The surface this nanobody covers is mostly one face of a helix, with charged side chains beside an exposed phenylalanine and a glycine, along with some neighbouring loop and strand. It belongs to an HPF/RaiA family ribosome-associated protein from a Planctomycetota bacterium.

The target sequence is MQENTMDIRIITRHLERTQELVDLATRRAGFAFARFDALVRGLEIRLDDTNGPRGGQGIACLARVHLANGGSMLVEASASSPEEGIARSISRLSGRVRRLATRRHEH

The starting nanobody is QVQLVESGGGLVQPGGRLRLSCAASGFTSSNVLMQWYRQSPGTERELVAAILLKYGETDYGDSVKGRFTISRDNAKTTVYLEMNSLKPEDTATYYCSAYINFRNYWGRGTQVTVSS

Co-folded model of the target and the binder:
């Protein structure tokens, strides 16, 4: 039985991959990309805790959206938590997808 | 096989109310974004409202905020659109959509006509 209907890959290094992180990414991706289903085919998020207890923006987040034309878009973000990293990365990808959709209409 | 069946459309006077229903089947996960779109002839489809089926978080198009409410009945896999203070510009075919694995699945639509 398939429990997850949205294909999002979450890969973690030096931090725990929790169901709460997967659920957060799923919610944000849905709101961000559903209206662009002609353009977006998938999402992959990589998280790495690079600083540990030092604080600051020690979470490195690398997010890639896969496009219908076979290409992809990649963003990087630094964050103080994995939740912030996911949110910032999806927001930036959403902005790029919106601009891509607008640019096609201008030309 | 995903199936979406809209109902509840009709003819209503300005200022009136309607409730649309979308009966959804063919998927086993509640981790789905359910949506209402509308389209008038000669225009692109416009997002009206969306709800994350699992968590109940909602979003609305600017033109309907404060007038329309999306809700769910997870036990029956039904999504509703409560439409209040209807205006002639709300006249459109309303479509239910399920967003699953980065793809939208569409119902056949139900007509809403707001006319005096």
């Amino acid at each position: 039985m398939q429990e997850n209907t949205m294909d999002i890959r979450i890969i973690t290094r030096h931090l725990e991959r929790t169901q709460e992180l997967v659920d957060l990414a799923t919610r944000r991706a849905g709101f961000a990309f559903a209206r662009f289903d002609a353009l977006v085919r998938g999402l992959e998020i990589r998280l790495d805790d690079t600083n540990g207890p030092r604080g600051g923006q020690g979470i490195a987040c690398l997010a890639r959206v896969h496009l219908a034309n076979g290409g992809s878009m990649l963003v990087e973000a630094s964050a103080s938590s994995p939740e912030e990293g996911i949110a910032r990365s999806i927001s930036r990808l959403s902005g790029r997808v919106r601009r891509l959709a607008t640019r096609r209409h201008e030309h | 096989q995903v199936q979406l069946v809209e109902s509840g459309g009709g003819l209503v006077q300005p200022g009136g109310r309607l409730r649309l229903s979308c009966a959804a089947s063919g998927f086993t996960s509640s981790n789905v974004l359910m949506q209402w779109y509308r389209q008038s002839p000669g225009t692109e489809r416009e997002l009206v409202a969306a709800i994350l089926l699992k968590y109940g978080e909602t979003d609305y198009g600017d033109s309907v905020k404060g007038r329309f409410t999306i809700s769910r009945d997870n036990a029956k896999t039904t999504v509703y659109l409560e439409m209040n203070s209807l205006k002639p510009e709300d006249t459109a075919t309303y479509y239910c959509s399920a967003y699953i694995n980065f793809r939208n699945y569409w119902g056949r639509g139900t007509q809403v006509t707001v006319s005096s």

Numbering is sequential along each chain, with no antibody scheme. All structures and outcomes here come from computer prediction, not from experiment. Each candidate is built on, and compared with, the incumbent, the best design so far. Mutations are always in the binder.

What is your verdict on S29K, N31T and Y99V: a help, a hindrance, or neither? A large hindrance to predicted binding, with no reliable placement on the target. In the starting design, binder S29 has no lasting contact and N31 rests on target T26. Binder Y99, in CDR3, covers target G30, F33 and A34 and hydrogen bonds to the F33 backbone. Valine probably lacks the reach for this, though any of the mutations could contribute.

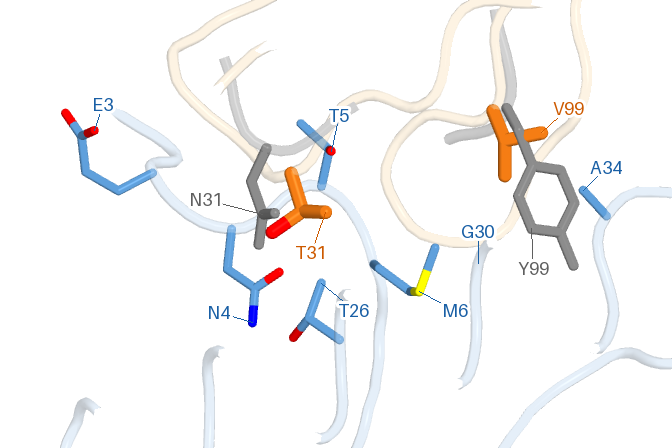
Y99V and N31T are laid onto the earlier pose near target T26, G30 and A34, with old side chains gray, new ones orange and target residues blue. Here and below, any dashes link polar atoms that lie close in one sampled model; the discussion ignores those that don't recur across predictions.

Are L52V, Y99F and I100G harmful or helpful to the complex? Very harmful in the prediction, which finds no convincing arrangement. Binder L52, in CDR2, lies against target R27 and F31, while I100 only grazes target T5. Shortening the leucine, removing Y99's hydroxyl and loosening CDR3 with glycine are all plausible costs.

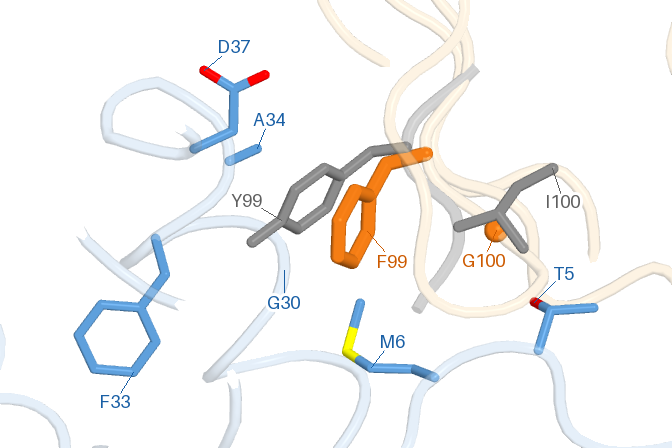
Y99F and I100G are laid onto the earlier pose near target T5, G30, F33 and A34.

Would you call Q35W, T58I and Y99E a gain, a loss or neutral? A large predicted loss, leaving the binding mode uncertain. Binder Q35 and T58 only brush target A34 and F31, respectively. The likelier cost is trading Y99's ring for a charge on a nonpolar patch, although tryptophan might also crowd the interface.

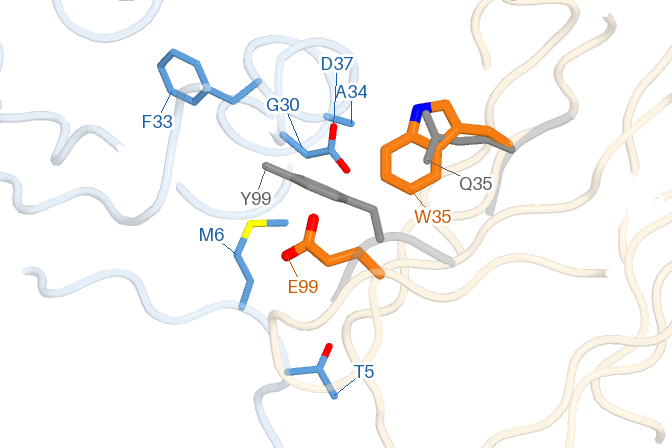
Y99E and Q35W are laid onto the earlier pose near target G30, F33 and A34.

What's the verdict on L33S, L52G and Y99R? Unfavourable, with far weaker predicted binding and no dependable model of the complex. Binder L33, in CDR1, covers target G30 and F31, and L52 also meets F31. Serine and glycine would presumably strip that ring of hydrophobic cover, just as Y99's contacts are put at risk.

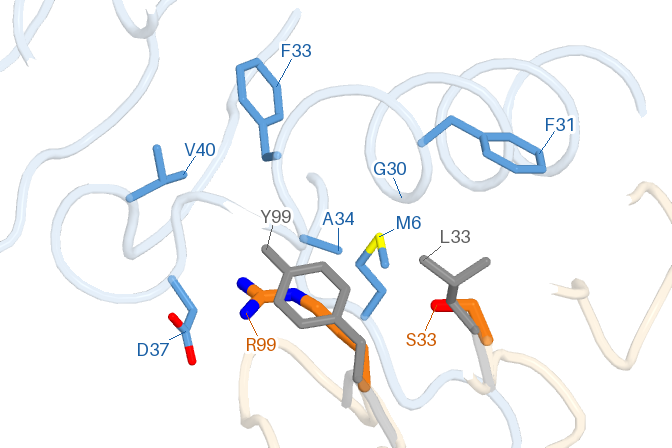
Y99R and L33S are laid onto the earlier pose near target G30, F31, F33 and A34.

What do L52Y, E57D and I100V do to affinity for the target? They raise predicted affinity greatly, and this candidate becomes the incumbent. Binder Y52 meets target R27 and F31 as leucine did, but its broad ring may fit arginine and phenylalanine better. Binder D57 keeps the salt bridge to R27 and packs against it instead of F31, while V100 has no steady contact. Elsewhere, binder A50 gains target F31 and binder F102 leaves target M6. No mutation can be credited alone.

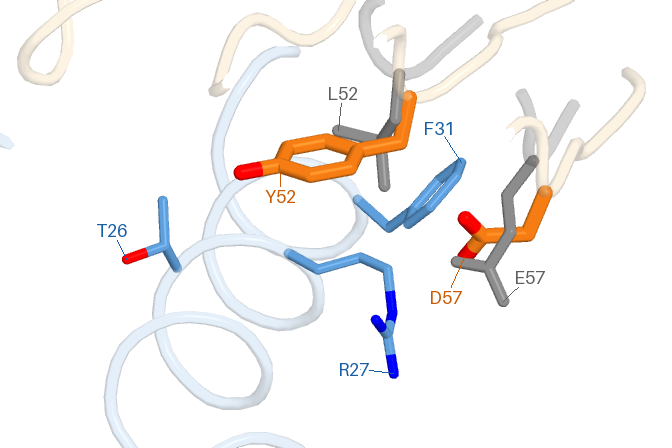
L52Y and E57D are shown with target T26, R27 and F31.

Are Q35Y, N101R and N104Y a help, a hindrance, or neither? A clear help to predicted binding, making this the new incumbent. Where glutamine hardly reached the target, binder Y35 packs on target G30 and A34 and hydrogen bonds to the G30 backbone. Glycine's lack of a side chain probably makes room for the ring. Binder position 101 gives up its contact with target D7. Position 104 exchanges hydrogen bonds to target A34 and D37 for backbone pairing with target N4 and packing on T5 and M6.

The whole pose shifts, so the credit is hard to divide. Binder N31 takes over from Y55 in hydrogen bonding to target D23. Binder Y99 leaves target G30 and now lies against M6, I8 and T26, hydrogen bonded to the M6 backbone.

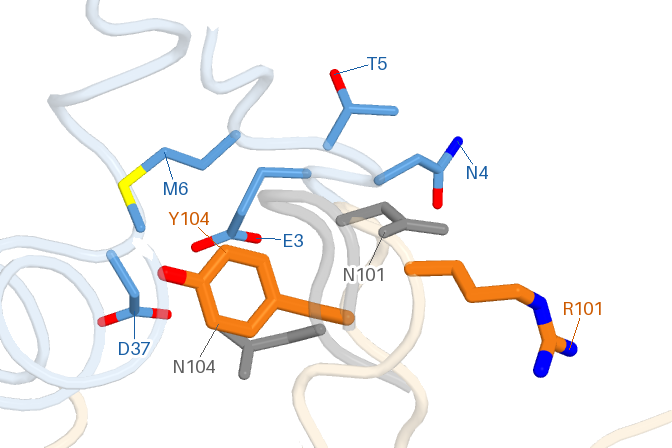
N104Y and N101R are shown near target N4, T5, M6 and D37, with the old binder laid onto the new pose.

Are Y35V, D57G and D59T harmful or helpful? Very harmful, according to a prediction that cannot settle on a pose. In the incumbent, binder D57 and D59 flank target F31 and form salt bridges to target R27 and R35, respectively. Removing both charges along with the Y35 ring probably takes away too much support.

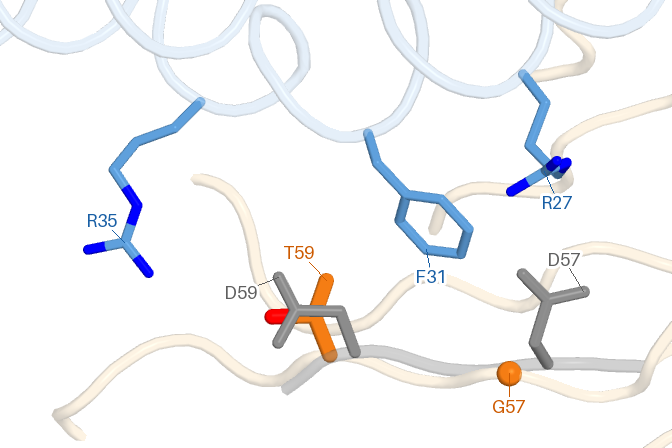
D59T and D57G are shown with target R27, F31 and R35.

Do N31S, Y52N and F102Y make for a gain, a loss or no change? A large computed loss, without a trustworthy pose. The incumbent's N31 touches target D23 and T26, and its F102 pairs backbones with target M6 while packing on D7 and I8. Tyrosine could plausibly do the same, so suspicion falls more on asparagine replacing the Y52 ring beside target R27 and F31.

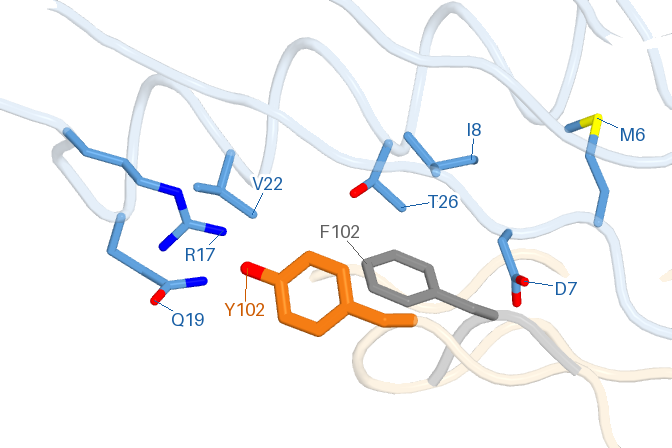
F102Y is shown with target M6, D7, I8 and nearby helix residues V22 and T26.

What's the verdict on Y35H, D59G and F102N? Unfavourable, with plainly weaker predicted binding. Binder H35 only skims target A34, losing the hold on G30, and G59 forfeits the salt bridge to target R35. Binder Y60 also loses its backbone hydrogen bond to R35. Binder N102 keeps the backbone pairing with target M6 and adds a hydrogen bond to the I8 backbone. That bond and new contacts near the target's N-terminus apparently fail to repay the losses along the helix.

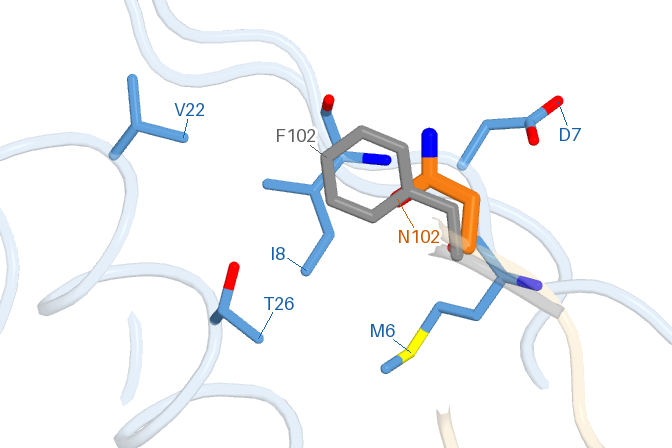
F102N is shown with target M6, D7 and I8.

What do I51D, Y99H and Y104E do to affinity? They lower predicted affinity sharply, and the binder's position becomes unclear. Binder I51 scarcely meets target F31, but a charge at this usually buried site may disturb the nanobody's fold. Both tyrosines pack on target M6, whose nonpolar side chain likely suits histidine and glutamate less well.

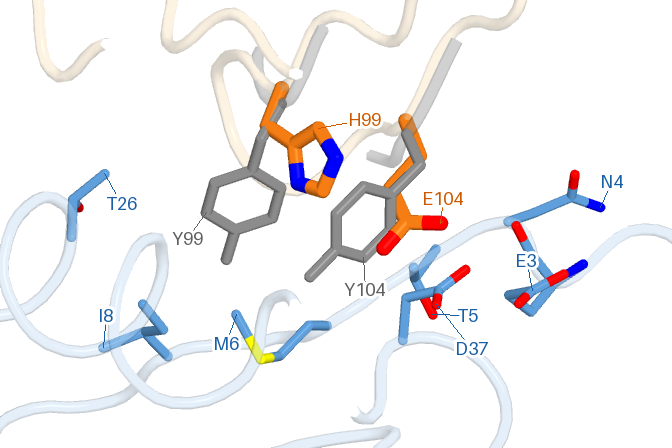
Y99H and Y104E are laid onto the earlier pose near target N4, T5, M6 and I8.

Would L33Q, A50I and Y99F help, hinder, or do neither? They are predicted to hinder severely, with no credible docking. Binder L33 sits on target T26, G30 and F31, and A50 also touches F31. Glutamine adds polarity and isoleucine adds bulk to what may be a snug nonpolar fit. Phenylalanine also lacks the hydroxyl with which Y99 presumably bonds to the target's M6 backbone.

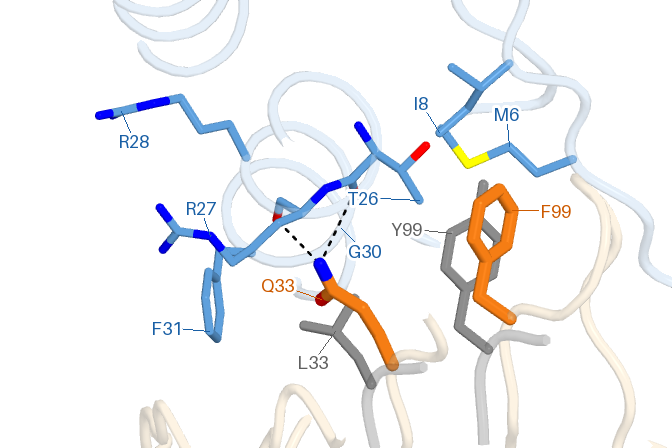
L33Q and Y99F are shown with target M6, I8, T26, G30 and F31.

Are N31Q, A50W and Y55W harmful or helpful to the complex? Very harmful in the model, which offers no firm placement. Binder N31 contacts target D23 and T26, A50 contacts F31, and Y55 contacts R27. Every replacement is larger, so crowding is a reasonable guess, especially where tryptophan replaces alanine.

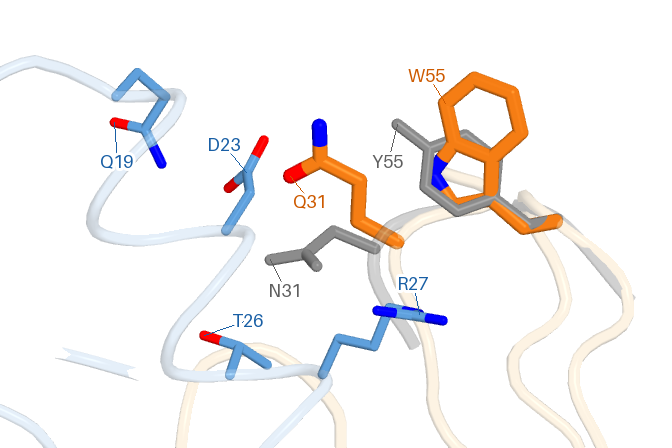
N31Q and Y55W are laid onto the earlier pose near target D23, T26 and R27.

Gain, loss or neutral: how would you class L33V, Y35Q and F102Y? A large loss in predicted binding. Binder V33 touches target R27 in place of T26, G30 and F31. Binder Q35 makes only glancing contact and loses the hydrogen bond to G30, and nearby framework contacts rearrange. Since binder Y102 keeps phenylalanine's contacts with target M6, D7 and I8, the damage probably comes from uncovering the helix around G30.

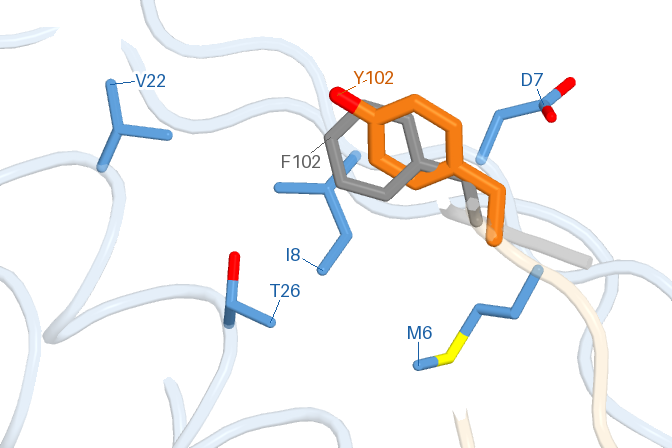
F102Y is shown beside target M6, D7 and I8.

What's the verdict on I51V, Y55D and R103N? Neutral, with predicted binding about unchanged, so the incumbent stays. Binder D55 replaces packing on target R27 with a salt bridge, perhaps an even trade. Binder positions 51 and 103 remain on the fringe, the former near target F31 and the latter near N4 and T5.

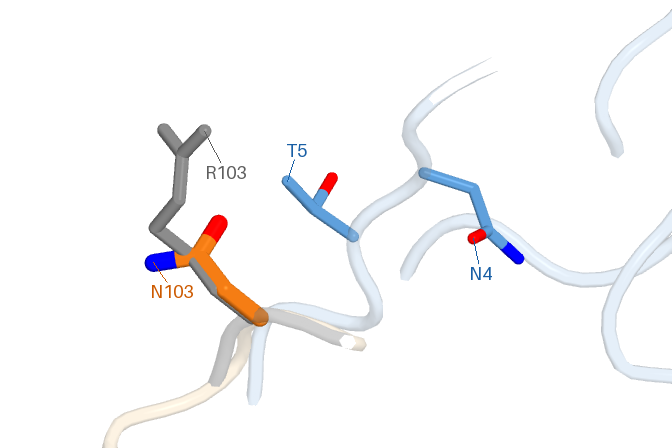
R103N is shown with target N4 and T5.

What do N31H, T58S and R103Q do to affinity? Nothing meaningful; predicted affinity holds steady and the incumbent remains. Binder H31 still touches target D23 but loses the hydrogen bond and the contact with T26. Binder S58 stays marginal, while Q103 settles against target T5. The bond to D23 therefore seems dispensable, unless the new packing offsets it.

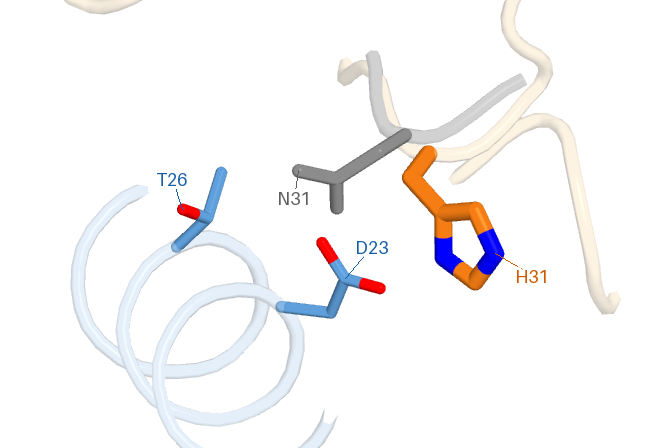
N31H is shown with target D23 and T26.

Are Y52Q, Y55F and Y99R a help, a hindrance, or neither? A large predicted hindrance, with the pose left unresolved. Binder position 55 has already accepted aspartate, so phenylalanine seems a lesser suspect. More likely costs are losing the Y52 ring beside target R27 and F31, and putting arginine where Y99 meets the nonpolar target residues M6 and I8.

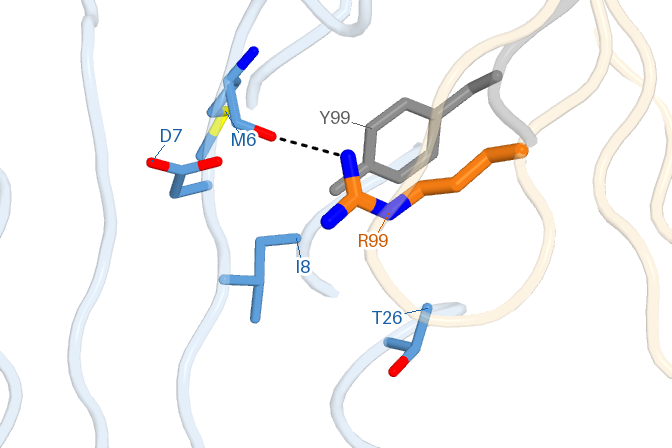
Y99R is shown with target M6, D7, I8 and T26.

Are Y35D, Y52I and Y55F harmful or helpful? Very harmful to the modelled complex, which has no well-defined arrangement. Aspartate at binder position 35 would bring a charge toward target G30 and A34, which offer no countercharge. Isoleucine at 52 may cover target R27 and F31 less fully than tyrosine, while position 55, also against R27, loses only a hydroxyl.

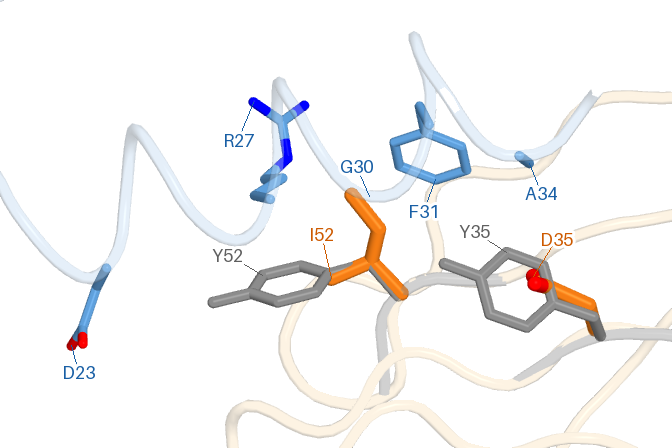
Y52I and Y35D are laid onto the earlier pose near target R27, G30, F31 and A34.

The best design overall carries L52Y, E57D and I100V together with Q35Y, N101R and N104Y. It is predicted to bind far better than the start, through a confidently modelled interface.

Its sequence is QVQLVESGGGLVQPGGRLRLSCAASGFTSSNVLMYWYRQSPGTERELVAAIYLKYGDTDYGDSVKGRFTISRDNAKTTVYLEMNSLKPEDTATYYCSAYVRFRYYWGRGTQVTVSS

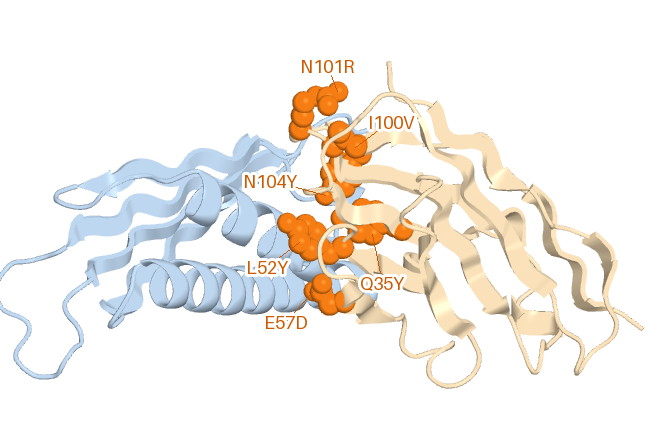
The whole final complex is shown with the target pale blue, the binder pale orange and side chains that differ from the start as orange spheres.

The predictions favor close, largely nonpolar cover of the target's helix around G30, F31 and A34: leucine at binder position 33, tyrosines at 35 and 52, and a small residue at 50. They favor acidic side chains at binder 57 and 59, facing target R27 and R35. Framework residues extend this surface, with binder Y37, L47 and Y60 meeting target A34 or R35, and binder R45 forming a salt bridge to target D37.

Along the target's N-terminal stretch, they favor backbone pairing from binder 102 and 104, with aromatic side chains against target T5 through I8. Binder Y99 spans that stretch and the helix, and every candidate replacing it fares far worse in the model, even with phenylalanine. Binder positions 31, 55, 58 and 103 look more forgiving, as does valine at 51.

The predictions argue against shrinking or charging the side chains over target G30 and F31, adding bulk at binder 50, or dropping the acids that face the arginines. Because the mutations always come in groups, each of these preferences is an inference.